The binder covers a patch of a bacterial Asp23/Gls24 family envelope stress response protein where a loop and the start of a helix lie beside a strand. Hydrophobic side chains line this surface, with charged ones around its edges.

Target sequence: MSMDFIVSDQAIIQIIGDTLKEFEEIEGLGSDFAKEFIDIFDREEVKRGIKIKRENGKIFIDLLLRVYYLSEISKIAKTIRERVEENLEKLTNCKLEEINIYVIDVKDKSET

Starting binder, a nanobody: EVQLVESGGGLVQAGGSLRLSCVASGITLSGRLMAWYRQPPGNERDWVATIFKGATAYADSVKGRFTVSRDNAKNTLYLQMNSLEPEDTATYYCWDNSKNIWGQGTLVTVSS

Computed backbone of the complex, before any changes:
């Protein structure tokens, strides 16, 4: 069924980027260093830090994050999922089917 | 196909020790963010410990008692659990962040 509203990938990427600014735990998206992820993501996806897949009107998202802390990654990911889902639905009326959070790097906040 | 298989759980008296293993197939564990989680009976899955490259982090409840490590030659993640307490009773899961894969879990029961 293709009767659902279709939101551009760029709009999704922008909303995600803005949403992640709410999280002090997150240093950024993407990386130039990709060897652990070469079986899952292409180079552009790794550099951008976002993969979007569309299937049967459903949207699936993978986020590749740089974080400041190693603790409770699954809890941080749950909170990010909730906020991204809320903002996408509010701003675009699209429903996110799945969002997965991957940590690709850890940054030392004391070096900023 | 990527699989994580935990082992080493069992029944142990308070004050005792166990070493859990998580053997990976389909991926090379070296340098990846891996974690141990646990799910006490009737409760949510809680973070226990994380390893990423050479860095580790632990939940406050297990610091000083548990040690996460990996053996790259055996492609195996370990959780050494010392000074076990009844509240450590849980099913323990190993998790690979980059593939978002969980093992089946191994049950640890600590009796007083």
């Amino acid at each position: 069924m293709s009767m659902d509203f279709i939101v551009s990938d760029q709009a999704i990427i922008q909303i995600i980027g803005d949403t992640l600014k709410e999280f002090e735990e997150i240093e950024g998206l993407g990386s130039d260093f990709a060897k652990e992820f070469i079986d899952i993501f292409d180079r552009e996806e790794v550099k951008r830090g976002i993969k979007i897949k569309r299937e049967n009107g459903k949207i699936f998202i993978d986020l590749l994050l740089r974080v400041y802390y190693l603790s409770e990654i699954s809890k941080i990911a749950k909170t990010i999922r909730e906020r991204v889902e809320e903002n996408l639905e509010k701003l675009t009326n699209c429903k996110l089917e799945e969002i997965n959070i991957y940590v690709i790097d850890v940054k030392d906040k004391s070096e900023t | 196909e990527v699989q994580l298989v935990e082992s080493g759980g069992g029944l142990v008296q308070a004050g005792g020790s166990l070493r859990l293993s998580c053997v990976a197939s389909g991926i090379t564990l070296s340098g990846r963010l891996m974690a141990w989680y646990r799910q006490p009976p009737g409760n949510e899955r809680d973070w226990v410990a994380t390893i990423f490259k050479g860095a580790t982090a632990y939940a406050d409840s297990v610091k000083g008692r548990f040690t996460v490590s990996r053996d790259n030659a055996k492609n195996t993640l370990y959780l050494q659990m010392n000074s076990l307490e009844p509240e450590d009773t849980a099913t323990y899961y190993c998790w690979d962040n980059s593939k978002n894969i969980w093992g089946q879990g191994t049950l640890v029961t600590v009796s007083s």

Every structure and every effect on binding described here is computed, not measured. Residues are numbered sequentially along each chain, not by an antibody scheme. Each variant mutates the reference, the best binder so far, and is compared with it.

## Variant 1

Q: Is the target predicted to be bound less tightly after N97M+N100D?

A: No, far more tightly. In the binder's CDR3 loop, Asn97 hydrogen-bonds to the backbone of target Ile101 and Val103. Met97 instead packs against both, plus target Ile73 and Ala77, while Asp100 gains contact with target Arg81. Filling this hydrophobic pocket plausibly helps, though neither mutation is tested alone. Both enter the reference.

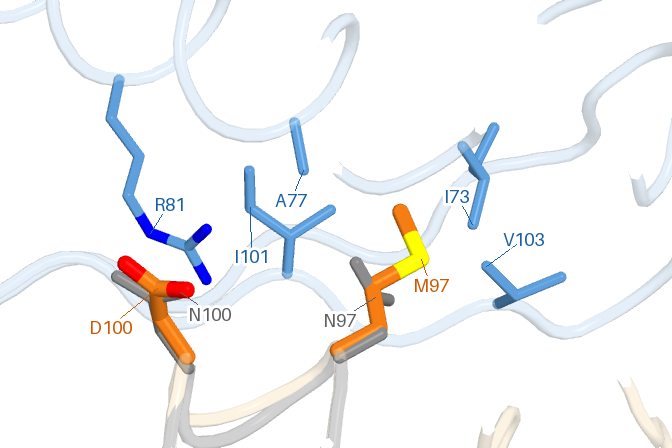
N97M+N100D near target Ile73, Ala77, Arg81, Ile101 and Val103, with old side chains in gray overlaid on the new pose, new ones orange and target residues blue. These views use one predicted model apiece and draw its polar contacts as dashes; the text follows the consensus of the predictions, so the two can differ.

## Variant 2

Q: What happens to predicted binding with A57V+K99S?

A: It deteriorates. In CDR2, Val57 touches target Leu70 just as alanine does. In CDR3, Ser99 gives up lysine's salt bridge to target Glu98 and its packing against target Asn100, which may explain the decline.

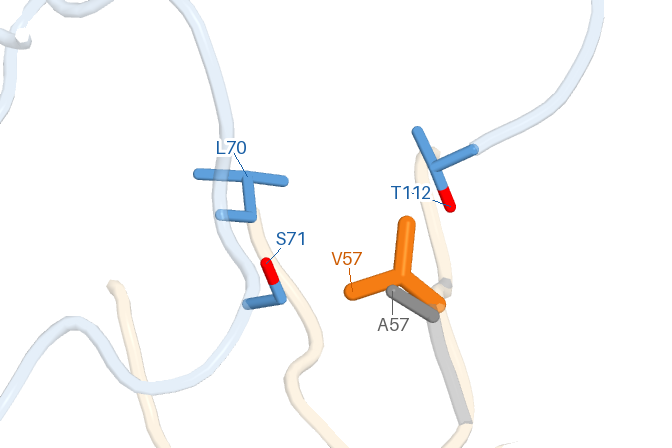
A57V beside target Leu70 and Ser71.

## Variant 3

Q: Is A55I+S98F expected to bind less or more avidly than the reference?

A: Less avidly. Ile55 in CDR2 rests on target Leu70, which alanine only grazes. Phe98 adds contact with target Asn100 but loses serine's side-chain hydrogen bond to the target Ile101 backbone. Either added bulk could be responsible.

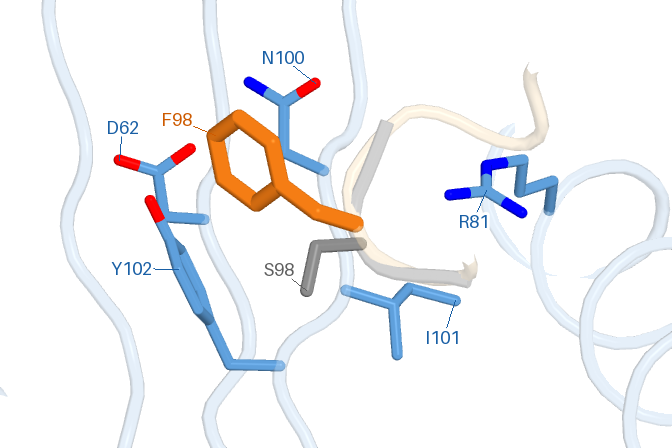
S98F among target Arg81, Asn100, Ile101 and Tyr102.

## Variant 4

Q: Does G31F+L33E outperform the reference in predicted binding?

A: No, it underperforms severely, and the binder cannot be placed reliably. In the reference's CDR1, Gly31 skims target Val103, and Leu33 packs against target Ile73 and Val103. A charge on that hydrophobic surface is probably costly, and a ring replacing glycine may also disturb the loop.

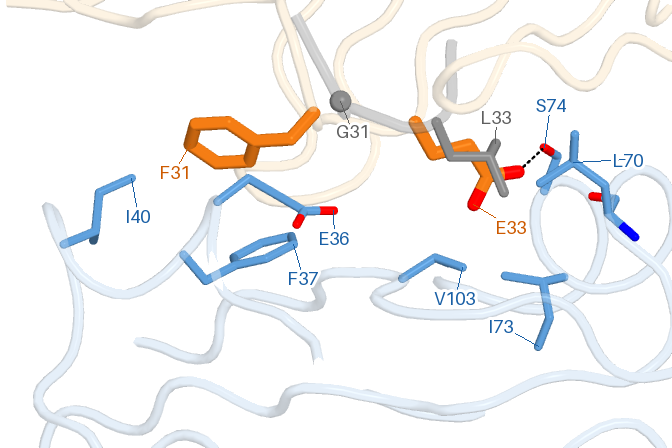
G31F+L33E near target Glu36, Phe37, Ile73 and Val103.

## Variant 5

Q: Predicted verdict on M97F?

A: Detrimental. Phe97 meets the same target residues as methionine, including Ile73, Ala77, Ile101 and Val103, so the contacts do not explain the loss. A flexible chain may fit the pocket better than a rigid ring.

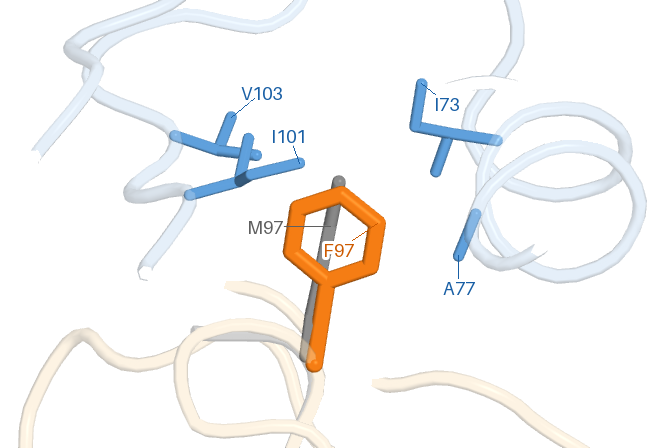
M97F against target Ile73, Ala77, Ile101 and Val103.

## Variant 6

Q: Is the target predicted to be bound less tightly after S98V?

A: No, much more tightly. Val98 loses serine's side-chain hydrogen bond but keeps the backbone bonds to target Arg81 and Ile101, and packs against target Asn100 as well as Tyr102. Valine favors an extended backbone, which may suit pairing with the target strand. S98V joins the reference.

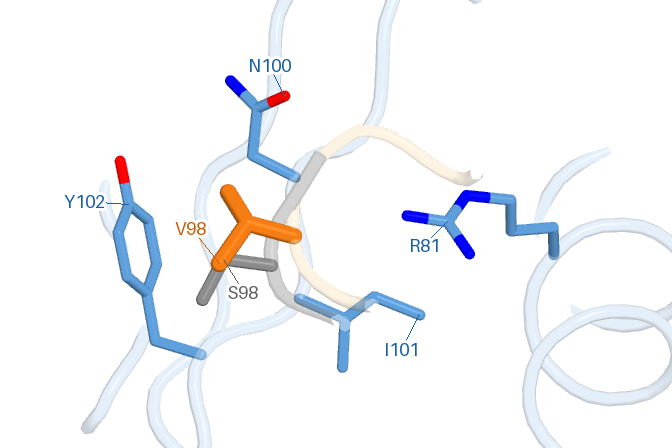
S98V beside target Arg81, Asn100, Ile101 and Tyr102.

## Variant 7

Q: What happens to modelled binding when the binder carries K53N+M97I?

A: It weakens. Asn53 in CDR2 loses lysine's salt bridge to target Glu36. Ile97 touches target Ser74 in place of the pocket residues that methionine reaches, perhaps because it is shorter and branched. Either loss could matter.

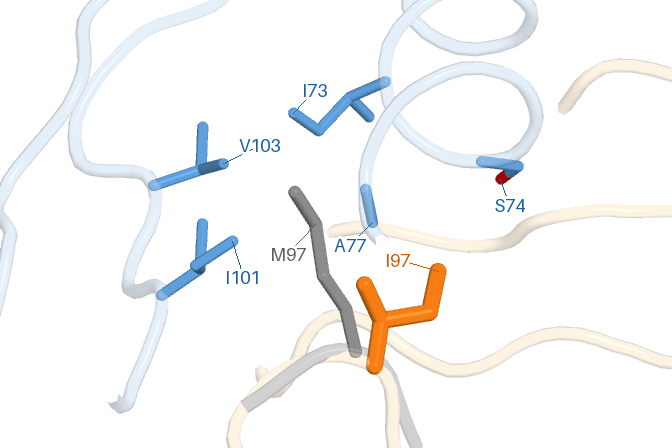
M97I near target Ile73, Ser74, Ala77, Ile101 and Val103.

## Variant 8

Q: Should we expect A57E+M97F to bind less or more avidly than the reference?

A: Less avidly. Glu57 keeps alanine's contact with target Leu70, placing a charge by a hydrophobic side chain, and Phe97 retains the pocket contacts. M97F is unfavorable alone in variant 5, so the part played by A57E is uncertain.

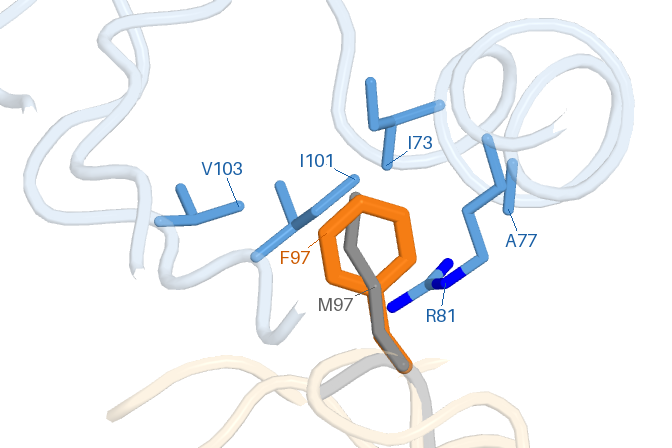
M97F with target Ile73, Ala77, Arg81, Ile101 and Val103.

## Variant 9

Q: Does T50Y+M97W outperform the reference in computed binding?

A: No, it falls far short. In CDR2, Tyr50 extends threonine's contact with target Leu70 to Tyr69 and Ile73. Trp97 keeps the pocket contacts and adds a hydrogen bond to the target Ile101 backbone. However, binder Phe52 loses target Leu70, suggesting that the larger rings crowd the interface.

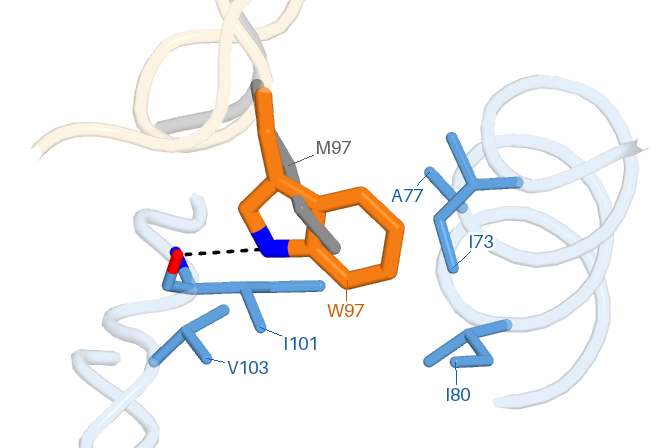
M97W among target Ile73, Ala77, Ile80, Ile101 and Val103.

## Variant 10

Q: Computed verdict on F52S?

A: Strongly detrimental, with no dependable model of the complex. Phe52 in CDR2 spans target Leu70 and the stretch from Val103 to Val106. Small, polar serine presumably cannot replace that broad packing surface.

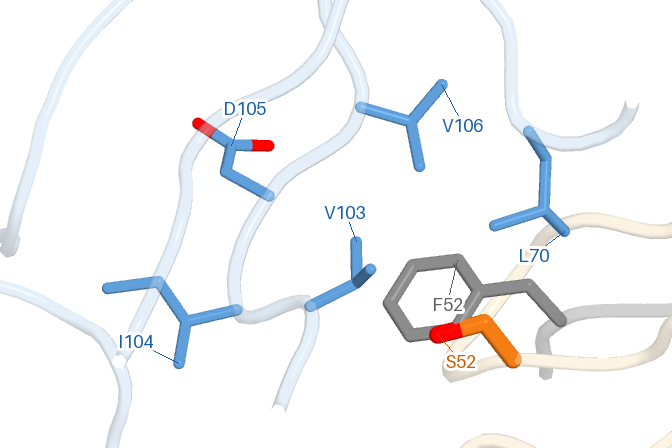
F52S beside target Leu70 and Val103 through Val106.

## Variant 11

Q: Is the target predicted to be bound less tightly after G31L+K99P?

A: Yes, far less tightly. Leu31 reaches target Glu36, but Pro99 forfeits lysine's links to target Glu98 and Asn100. Binder Trp95 also loses target Ala77, and the Met97 backbone loses target Arg81. Proline may distort CDR3, though its effect is not isolated.

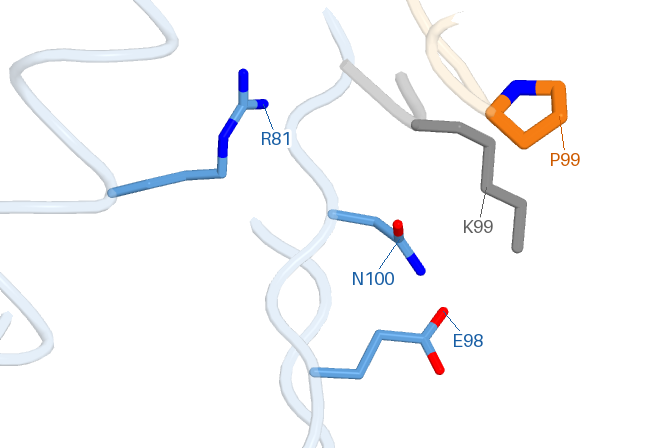
K99P near target Arg81, Glu98 and Asn100.

## Variant 12

Q: What happens to predicted binding with F52W+K53L?

A: It improves. Trp52 keeps phenylalanine's contacts and adds a hydrogen bond to the target Val103 backbone, something its ring NH allows. Leu53 trades the salt bridge with target Glu36 for packing against it. The new bond may help, but the two effects are not separated. Both mutations enter the reference.

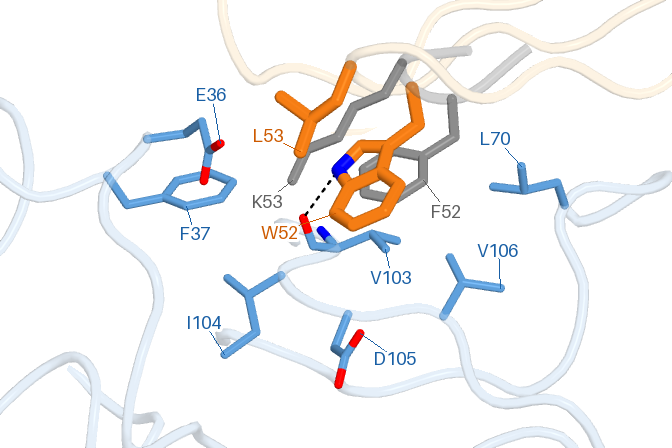
F52W+K53L with target Glu36, Leu70 and Val103 through Val106.

## Variant 13

Q: Is A55M+W95M expected to bind less or more avidly than the reference?

A: Much less avidly. Met55 reaches target Val106, but Met95 in CDR3 loses tryptophan's packing against target Ile73, Ser74 and Ala77. The binder's framework Tyr37 also lets go of target Glu72 and Ser74. The large ring may help seat the binder against the helix.

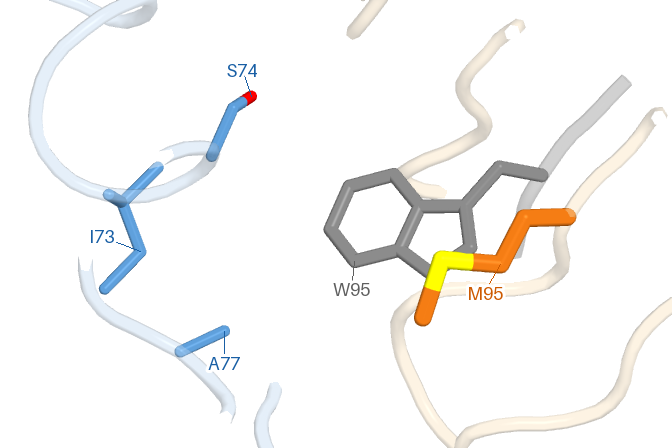
W95M facing target Ile73, Ser74 and Ala77.

## Variant 14

Q: Does W95E+D100Q outperform the reference in modelled binding?

A: No, it underperforms by a wide margin. Gln100 hydrogen-bonds to target Arg81, which Asp100 now only brushes, but Glu95 makes no lasting contact. As in variant 13, removing tryptophan from target Ile73, Ser74 and Ala77 is the likelier cause.

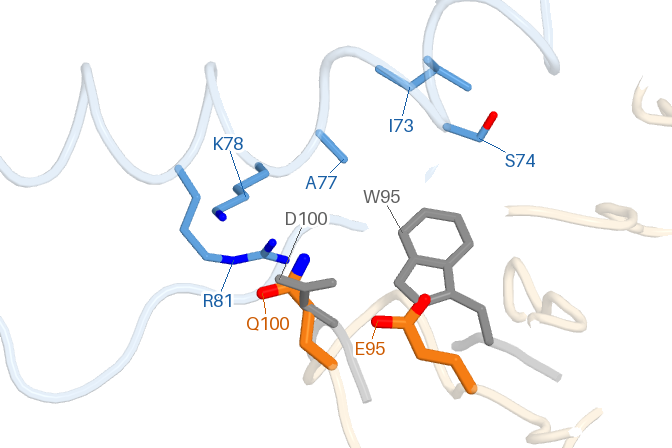
W95E+D100Q near target Ile73, Ser74, Ala77 and Arg81.

## Variant 15

Q: Predicted verdict on L53N?

A: About neutral, so the reference keeps Leu53. Asn53 hydrogen-bonds to target Glu36 where leucine packs against it. The two interactions seem interchangeable, suggesting that this position need not be hydrophobic.

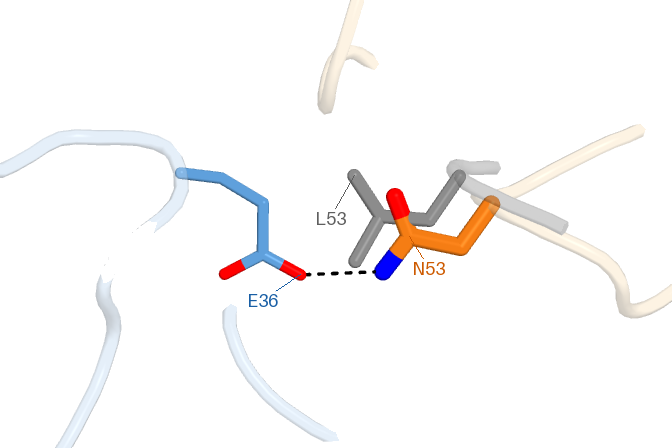
L53N beside target Glu36.

## Variant 16

Q: Is the target predicted to be bound less tightly after V98F?

A: Yes, much less tightly. Phe98 keeps valine's backbone bonds and adds packing against target Asp62 and Ile101. Elsewhere, binder Tyr37, Leu53 and Trp95 lose packing with target Glu72, Glu36 and Ile73, respectively. Making room for the ring may shift the whole binder.

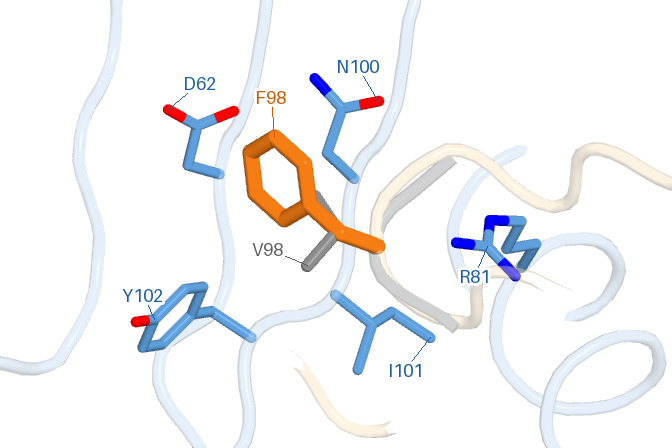
V98F among target Asp62, Arg81, Asn100, Ile101 and Tyr102.

## Variant 17

Q: What happens to computed binding when the binder carries W52L+V98F?

A: It deteriorates sharply, leaving the binder's placement uncertain. Leu52 lacks the ring that covers target Leu70 and Val103 through Val106, and cannot supply its hydrogen bond. V98F is already very unfavorable alone, so the cost of W52L is unknown.

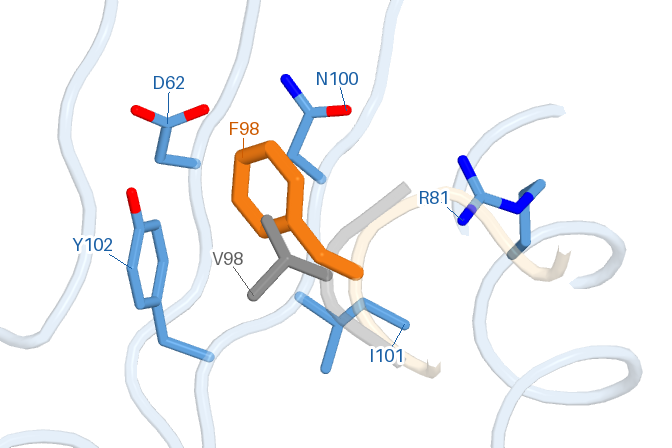
V98F with target Asp62, Arg81 and Asn100 through Tyr102.

## Variant 18

Q: Should we expect A55W to bind less or more avidly than the reference?

A: Less avidly. Trp55 lies against target Leu70, which alanine hardly reaches, while binder Tyr37 loses its packing with target Glu72. The extra bulk may nudge the binder aside, though the contacts give no firm explanation.

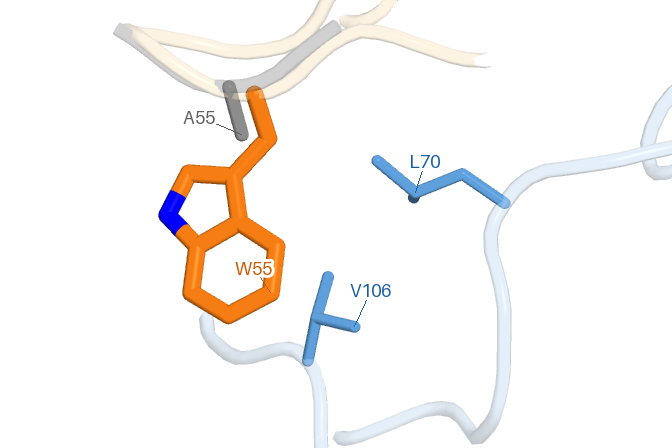
A55W near target Leu70 and Val106.

## What the target favors

The best design is variant 12, carrying F52W+K53L+N97M+S98V+N100D. Its interface is modelled with confidence, and it is predicted to bind far better than the starting nanobody.

Final sequence: EVQLVESGGGLVQAGGSLRLSCVASGITLSGRLMAWYRQPPGNERDWVATIWLGATAYADSVKGRFTVSRDNAKNTLYLQMNSLEPEDTATYYCWDMVKDIWGQGTLVTVSS

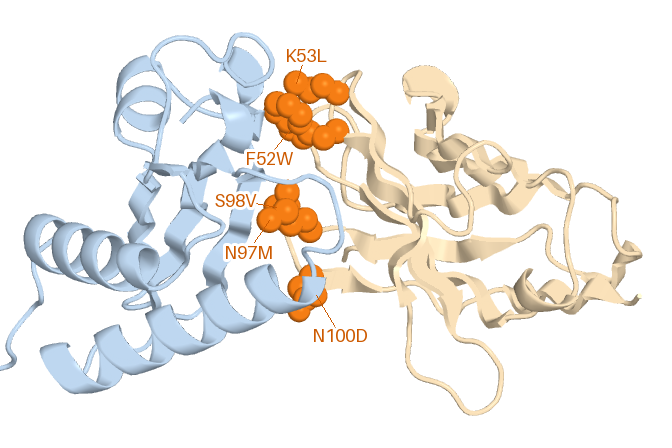
The final complex, with the target pale blue, the binder pale orange and side chains that differ from the start as orange spheres.

The predictions favor a closely fitted hydrophobic center. On the binder, that means a broad aromatic at 52 over target Leu70 and Val103 through Val106, tryptophan at 95 against the helix, flexible methionine at 97 in the pocket, and compact valine at 98 along the strand. They also support keeping Leu33 on the hydrophobic surface and Lys99 beside target Glu98, although the evidence for binder positions 33, 95 and 99 comes only from paired mutations. Binder position 53 accepts leucine or asparagine.

The predictions disfavor rings at binder positions 97 and 98, extra bulk at 55, and shrinking the aromatics at 52 or 95. Larger side chains often gain contacts here while others lose theirs, so judge each mutation by the fit of the whole interface.